Design review of a minibinder against a Pasteurellaceae DUF1439 domain-containing protein

Target sequence: MKFLRQCTTLLVASTAILSAKANLLSISEAEINEYLSTKLSEKVPLQDKVGVPQLFELDYNLHSLTSQIGRTDEKKVAISGVIDGILKARGKKYDASIQLNMDTTPYYDPEKGALFLKDVRLLNWSATPAKYQSELQMFLPMLADGLASFLNATPVYTLDETQMKEAMVKKFGKAIIVENGSIKLEASIF

Starting binder sequence: NRSESERILEELAASLRRDQAATLDRIADAIRRANESGGSEEQDVEIATLLLQYLLYHLTYHIAKA

The two are predicted to dock like this:
């Protein structure tokens, strides 16, 4: 389970340590975006139909997931996405869309060998049609704050020291650095 | 550690399930009221936004469990 968290793309960078140079332990924005579009669906049901029979049905699609890595002076990771919903109740159909933009600071704790997502923020959001937006004004920030508190306290990945590659990363890795367009793992011996 | 992370995840998941169940009760009540009154645009907005809240709890739960 913990190997399947959203930050799995940073693990690909860590497995490259055997390619001989610490500055090769990086992952580009394009590689992260490829993961979001092609691999995340294996871990999170991005499209599904849910509901309670005879009461309501929700058909949803979370799509257009994309990241911007270190594009601001804060050097944070921004993630955006769109949730489309077809909501059915009372023989009626309600179409809705929610656009979300969030950011975070990835953090590596070398003593725990653990990766965290710190300072998660809901930067902005909107709902279409706009009449749904006022009813969600307090709900979305509150839900995002709960998720942020959870992610701040819970590692999204912990290195498995029984794997040779990950044991080497724990021994030599010091910090995650977010650069313009990439994330890199800083190592102490280079 | 792993067991502490599992406990925190279980607490979040329980909170999300509880809030989702409360939202489900609100959806059922809103649908019943709209059926009794014949429906209005305001009631349609109420139902749609409750359904969106239910959806958002669902997605948050699965993201946290991933």
């Amino acid at each position: 389970m913990k190997f399947l968290r959203q930050c799995t793309t940073l693990l690909v960078a860590s497995t490259a340590i055997l390619s001989a140079k610490a500055n090769l332990l990086s992952i580009s924005e394009a590689e992260i975006n490829e993961y979001l579009s092609t691999k995340l669906s294996e871990k999170v049901p991005l499209q599904d139909k849910v509901g309670v029979p005879q009461l309501f049905e929700l058909d949803y699609n979370l799509h257009s997931l994309t990241s911007q890595i270190g594009r601001t002076d804060e050097k944070k990771v921004a993630i955006s996405g769109v949730i489309d919903g077809i909501l059915k109740a009372r023989g009626k159909k309600y179409d809705a869309s929610i656009q979300l933009n969030m950011d975070t600071t990835p953090y590596y704790d070398p003593e725990k060998g653990a990766l965290f997502l710190k300072d998660v923020r809901l930067l902005n959001w909107s709902a279409t049609p706009a009449k749904y937006q006022s009813e969600l004004q307090m709900f979305l920030p509150m839900l995002a704050d709960g998720l942020a508190s959870f992610l701040n306290a819970t590692p999204v990945y912990t290195l498995d020291e029984t794997q040779m590659k990950e044991a080497m990363v724990k021994k030599f890795g010091k910090a995650i650095i977010v650069e313009n367009g990439s994330i890199k793992l800083e190592a102490s011996i280079f | 550690n792993r067991s502490e992370s599992e406990r925190i995840l279980e607490e979040l998941a329980a909170s999300l399930r509880r809030d989702q169940a409360a939202t489900l009760d609100r959806i059922a009540d809103a649908i019943r009221r709209a059926n009794e009154s014949g429906g209005s645009e305001e009631q349609d907005v109420e139902i749609a936004t409750l359904l969106l809240q239910y959806l958002l709890y669902h997605l948050t739960y699965h993201i946290a469990k991933a």

The site is a largely hydrophobic surface formed by target strands (F56, L58, Y60, L87, Y94) and helices (Y132, F139, L143, F150), with target R90 and K92 at one edge. The 66-residue binder lays its second helix across this surface, while its first helix reaches target F150, F56 and R90.

All structures and outcomes are computed rather than measured, with each mutation's effect inferred from the predicted interface. Each candidate is built on and compared with the current lead, initially the starting design.

Candidate 1. After T60K, the binder is predicted to bind far more loosely. Binder T60, on the second helix, rests against target L143, and the lysine variant has no reliable placement on the target. A long, charged side chain probably suits this nonpolar spot poorly. The starting design remains the current lead.

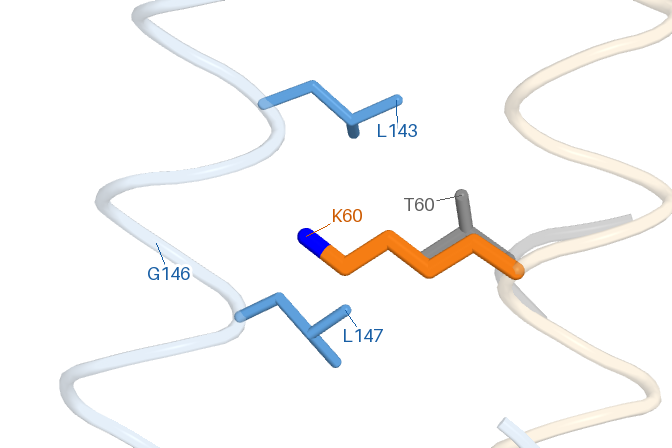
Binder T60K near target L143, G146 and L147, with the old side chain in gray, the new one in orange and target residues in blue. The close-ups each come from a single predicted structure, whose polar contacts are dashed; some don't hold up in repeat predictions, and the text doesn't count them.

Candidate 2. In silico, L51F should lower affinity for the target sharply. Binder L51, midway along the second helix, fits among target F56, L58 and L87. With phenylalanine, the binding geometry becomes uncertain. Both side chains are hydrophobic, so the likely problem is the ring's size and rigidity. The mutation is dropped.

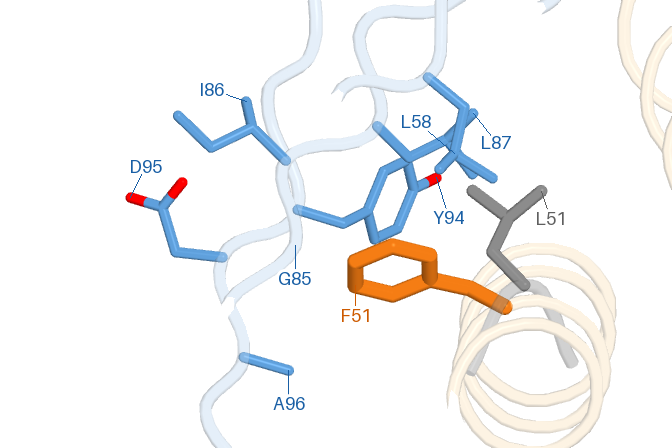
Binder L51F with target L58, L87, Y94 and A96.

Candidate 3. Checked in silico, L52G looks like a major downgrade. Binder L52 reaches from the second helix to target L87, A96 and Y132, and the variant yields no dependable complex. Glycine removes the side chain and tends to loosen helices, either of which could explain the result. The current lead keeps L52.

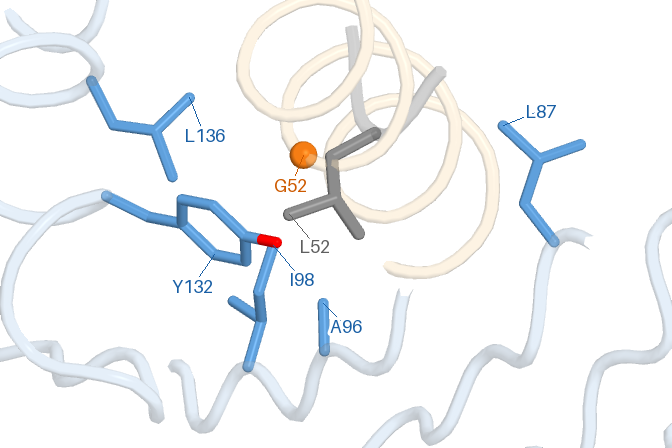
Binder L52G with target L87, A96, I98, Y132 and L136.

Candidate 4. The flag on D44L is a large predicted affinity loss. Binder D44, early in the second helix, forms salt bridges with target R90 and K92 and a hydrogen bond to target Y94. Leucine can make none of these, which plausibly explains why the variant cannot be placed with confidence. D44 stays.

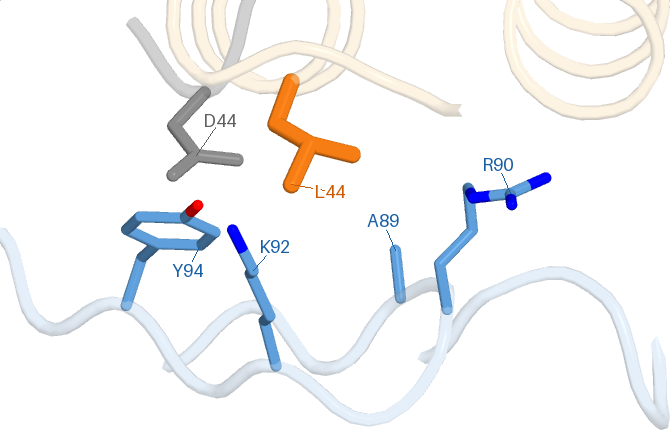
Binder D44L with target A89, R90, K92 and Y94.

Candidate 5. What A66V does to predicted binding is weaken it greatly. Binder A66, the C-terminal residue just past the second helix, touches target K43. The valine variant has no well-defined binding mode. Its branched side chain may crowd this end, but the original contact hardly explains so large an effect. Alanine is retained.

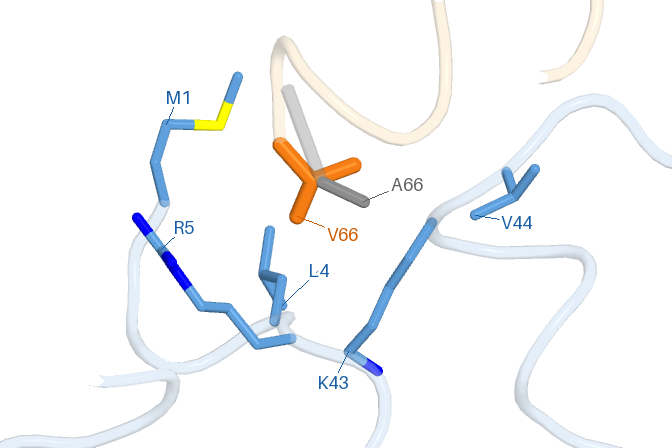
Binder A66V, laid onto the earlier design's pose, with target M1, L4, R5, K43 and V44.

Candidate 6. After A48M, the binder is expected to bind much more loosely. Binder A48, on the second helix, faces the rings of target Y94 and Y132. No trustworthy arrangement emerges for the variant, and methionine may simply be too long for the space between them. The starting design is still the current lead.

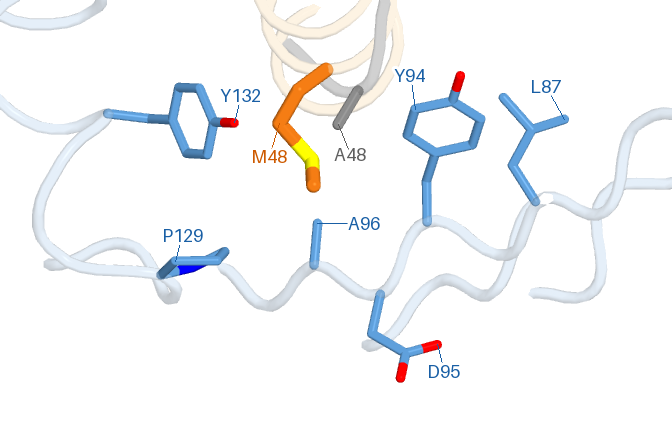
Binder A48M with target L87, Y94, A96 and Y132.

Candidate 7. In silico, A48V should raise affinity substantially. Binder V48 meets the same target residues as alanine, Y94 and Y132, while binder D44 stops packing against target K92 but keeps the salt bridge. Read beside A48M, this suggests a shallow recess that a compact, branched side chain fills and a long one overruns. A48V is carried forward in the current lead.

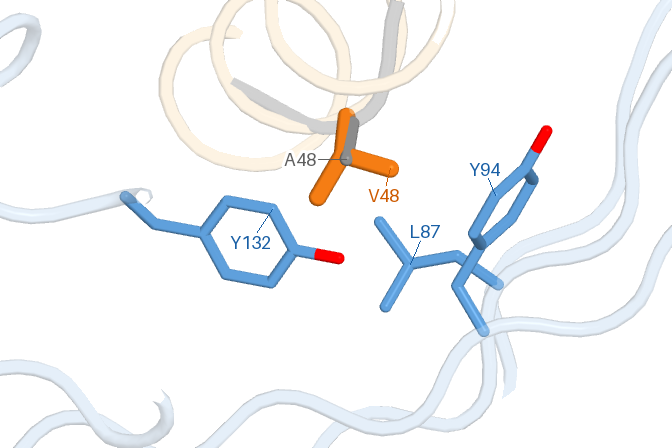
Binder A48V with target L87, Y94 and Y132.

Candidate 8. Checked together in silico, L12F and L55K look like a severe downgrade. In the current lead, binder L12 on the first helix touches target F150, and binder L55 on the second lies against target Y60. The variant's position on the target is unresolved. Burying a lysine is a plausible cause, though neither mutation is tested alone. Both are dropped.

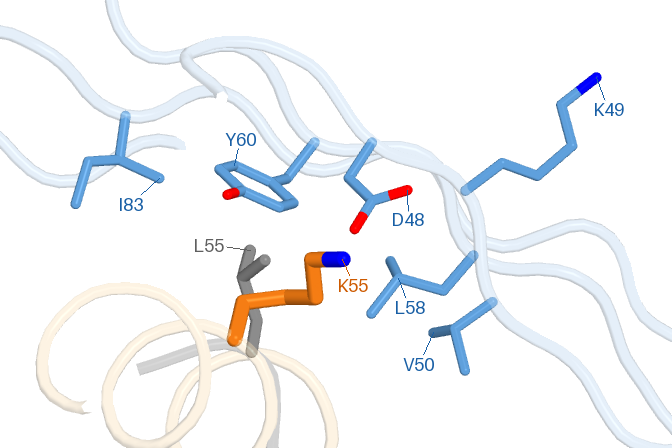
Binder L55K with target V50, L58, Y60 and I83.

Candidate 9. Y57G is flagged for a large computed loss of affinity. Binder Y57, on the second helix, covers target F139 and L143, whereas glycine only grazes L143. A new contact between binder L52 and target L136 does not compensate. Losing the ring probably uncovers this hydrophobic patch, and glycine may also destabilize the helix. Y57 stays.

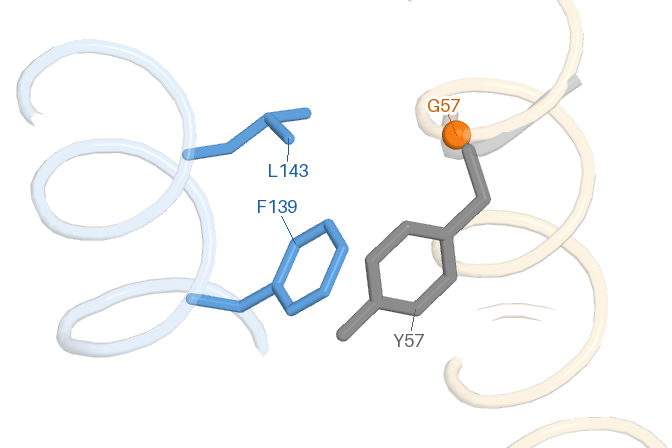
Binder Y57G with target F139 and L143.

Candidate 10. What L12Y does to modelled binding is strengthen it greatly. Where binder L12 reaches only target F150, tyrosine also lies against target G146 and L147 and hydrogen-bonds to the L147 backbone. Target G146 has no side chain, which likely lets the ring approach the helix and bring its hydroxyl within reach. L12Y joins A48V in the current lead.

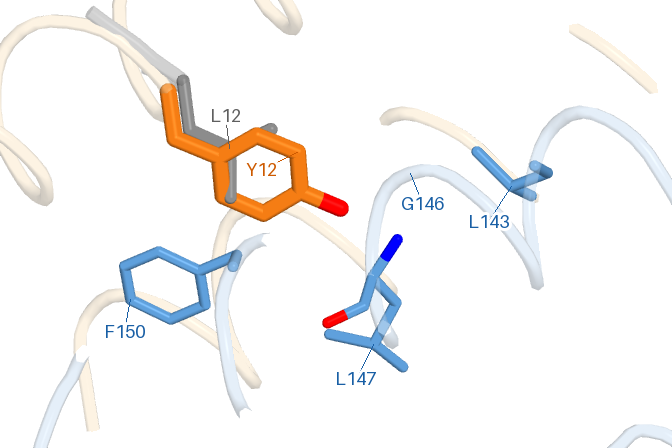
Binder L12Y with target L143, G146, L147 and F150.

Candidate 11. After I31R, the binder is predicted to bind more loosely. At this first-helix position, both side chains contact target L55 and R90, and binder L24, I27 and A28 even gain packing against target L55. The contacts alone do not explain the decline, though repulsion between the new arginine and target R90 could. The mutation is not kept.

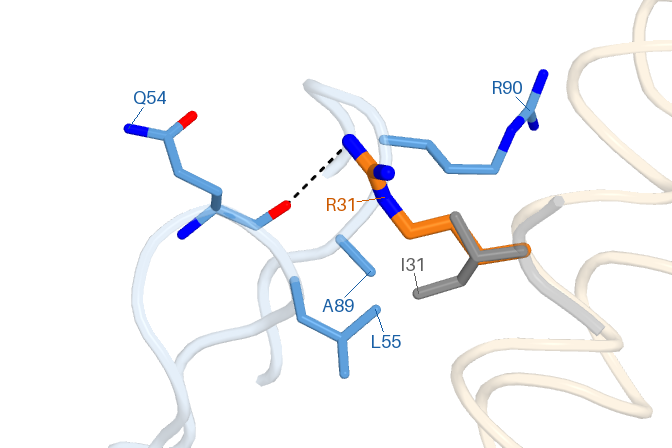
Binder I31R with target Q54, L55, A89 and R90.

Candidate 12. In silico, L59F should lower affinity. Binder L59, late in the second helix, sits against target Y60 and I83. Phenylalanine keeps both and adds target L62, while binder V45 and L52 pick up target E135 and L136, respectively. The ring may fit awkwardly despite the wider contact. The current lead keeps leucine.

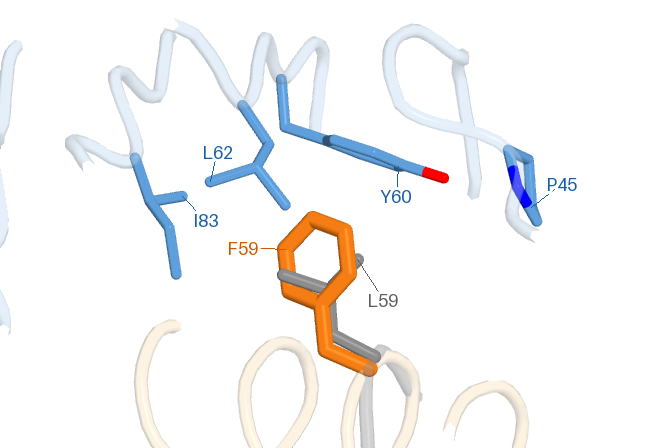
Binder L59F with target P45, Y60, L62 and I83.

Candidate 13. Checked in silico, A28I looks like a wash. Binder A28, on the first helix, only brushes target L55 in the current lead, and isoleucine makes fuller contact with it. The position seems to have room for a larger hydrophobic side chain without rewarding it. The current lead is unchanged.

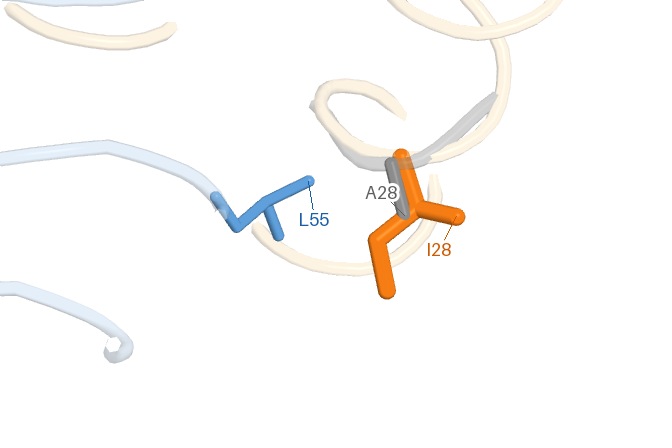
Binder A28I with target L55.

Candidate 14. The flag on N1I with Y12S is a steep predicted drop in affinity. Binder N1 touches target K112, while isoleucine at this terminus finds no stable partner. Binder S12 keeps target F150 but gives up G146, L147 and the backbone hydrogen bond, and binder H58 loses target V50. Candidate 10 makes the missing tyrosine the likelier cause, although N1I may contribute. Neither is kept.

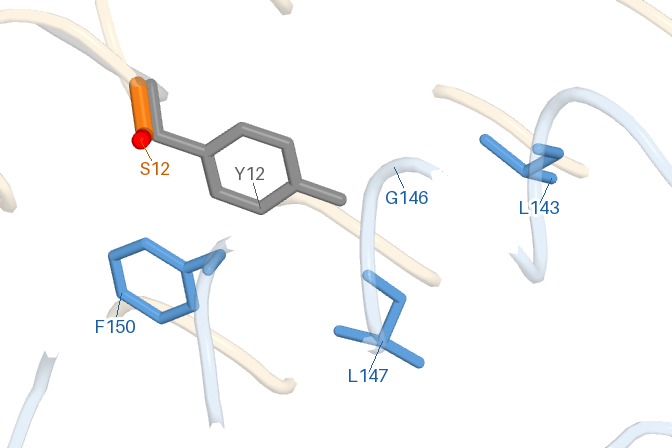
Binder Y12S with target L143, G146, L147 and F150.

Candidate 15. Together, I47V and Y57F leave predicted binding about as it is. Binder I47, on the second helix, skims target A89 and R90, and valine skims only A89. Binder F57 covers target F139 and L143 as tyrosine does, suggesting that the ring matters more than the hydroxyl. Elsewhere, binder A28 gains target L55, binder H58 loses target V50, and binder A34 loses its backbone hydrogen bond to target R90. The current lead stands.

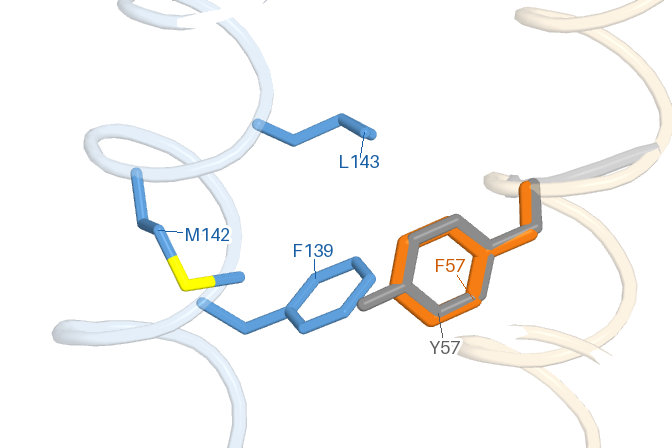
Binder Y57F with target F139, M142 and L143.

Candidate 16. After A34L and D44E, the binder is expected to bind more loosely. Binder A34, late in the first helix, touches target R90 and hydrogen-bonds to it through the backbone, whereas leucine makes no lasting contact. Binder E44 keeps the salt bridge to target K92 and packing with Y94, but loses the R90 salt bridge and Y94 hydrogen bond. Binder A28 gains target L55. Either mutation could be disrupting the polar network, and both are dropped.

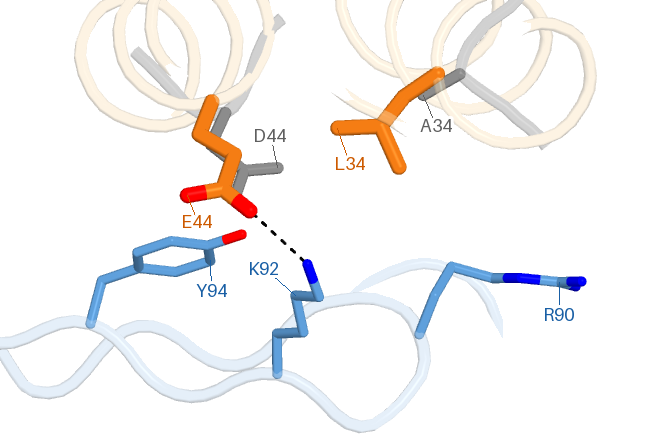
Binder D44E and A34L with target R90, K92 and Y94.

Candidate 17. In silico, L9R with L51A should raise affinity. On the first helix, binder R9 keeps leucine's contact with target F150 and adds a hydrogen bond to the target P155 backbone. Binder A51 retains target L87 but releases F56 and L58. Other contacts shift: binder A28 gains target L55, binder V48 gains target L87, binder Y54 trades target L58 for V50, and binder L52 loses target L87 and Y132. The benefit may come from the hydrogen bond, the repacking or both. Both mutations enter the current lead.

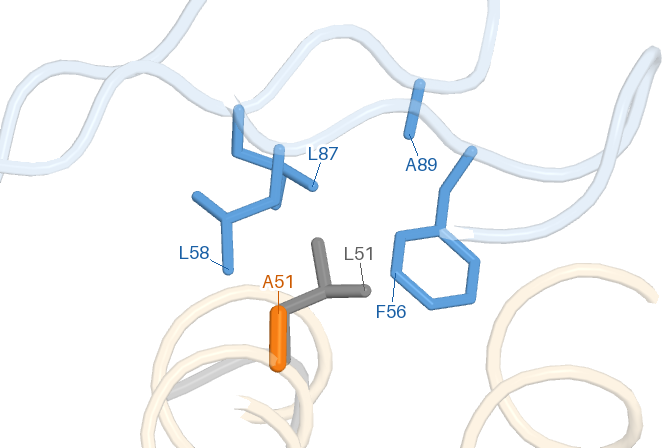
Binder L51A with target F56, L58, L87 and A89.

Candidate 18. Checked in silico, S5T with L52I makes little difference. Binder S5, early in the first helix, lightly touches target A153, T154 and P155, and threonine settles against P155. At binder position 52, isoleucine keeps target I98 and exchanges A96 for L136. Binder R9 loses its hydrogen bond to target P155, so small gains and losses may cancel. Neither mutation is carried forward.

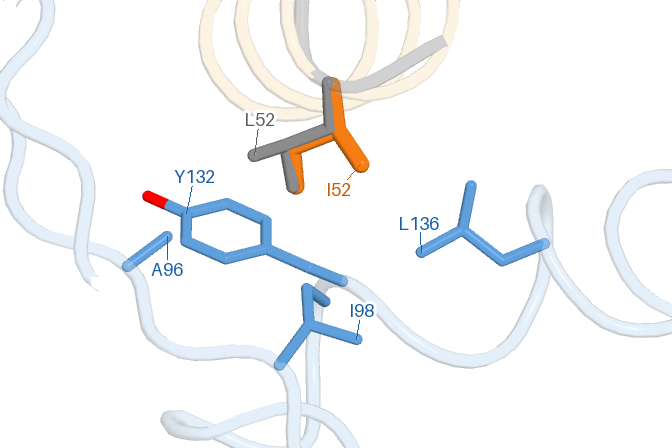
Binder L52I with target A96, I98, Y132 and L136.

The best design overall is candidate 17, which carries L9R, L12Y, A48V and L51A. Its interface is modelled with confidence, and it is predicted to bind far better than the starting design.

Final binder sequence: NRSESERIREEYAASLRRDQAATLDRIADAIRRANESGGSEEQDVEIVTLALQYLLYHLTYHIAKA

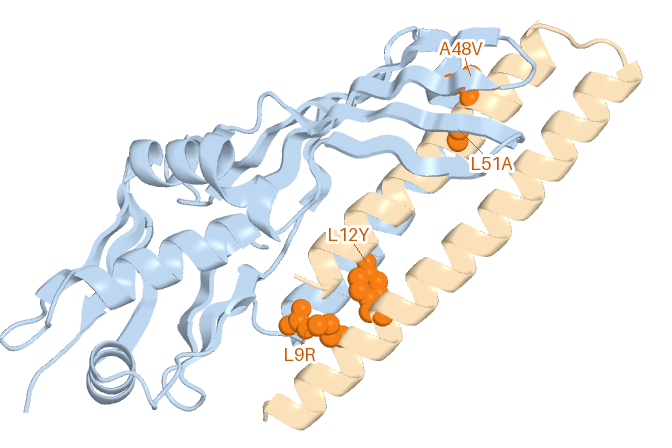
The whole final complex, with the target in pale blue, the binder in pale orange and side chains that differ from the start as orange spheres.

Against this target, the predictions favor a second helix with a closely sized hydrophobic face. On the binder, that means valine at 48 against target Y94 and Y132, leucine or isoleucine at 52, an aromatic ring at 57 over target F139 and L143, and leucine at 59. On the first helix, they favor tyrosine at 12, which combines packing with a hydrogen bond to the target backbone. Aspartate at binder position 44 best suits the polar edge formed by target R90, K92 and Y94. Binder R9 and A51 are supported only as a pair.

The predictions argue against oversized side chains at binder positions 48, 51 and 59, glycine at 52 or 57, and valine at 66. They also disfavor positive charge at 31 and 60, and possibly at 55. Added contacts do not reliably improve predicted binding, so the size and chemistry of each side chain are the better guide.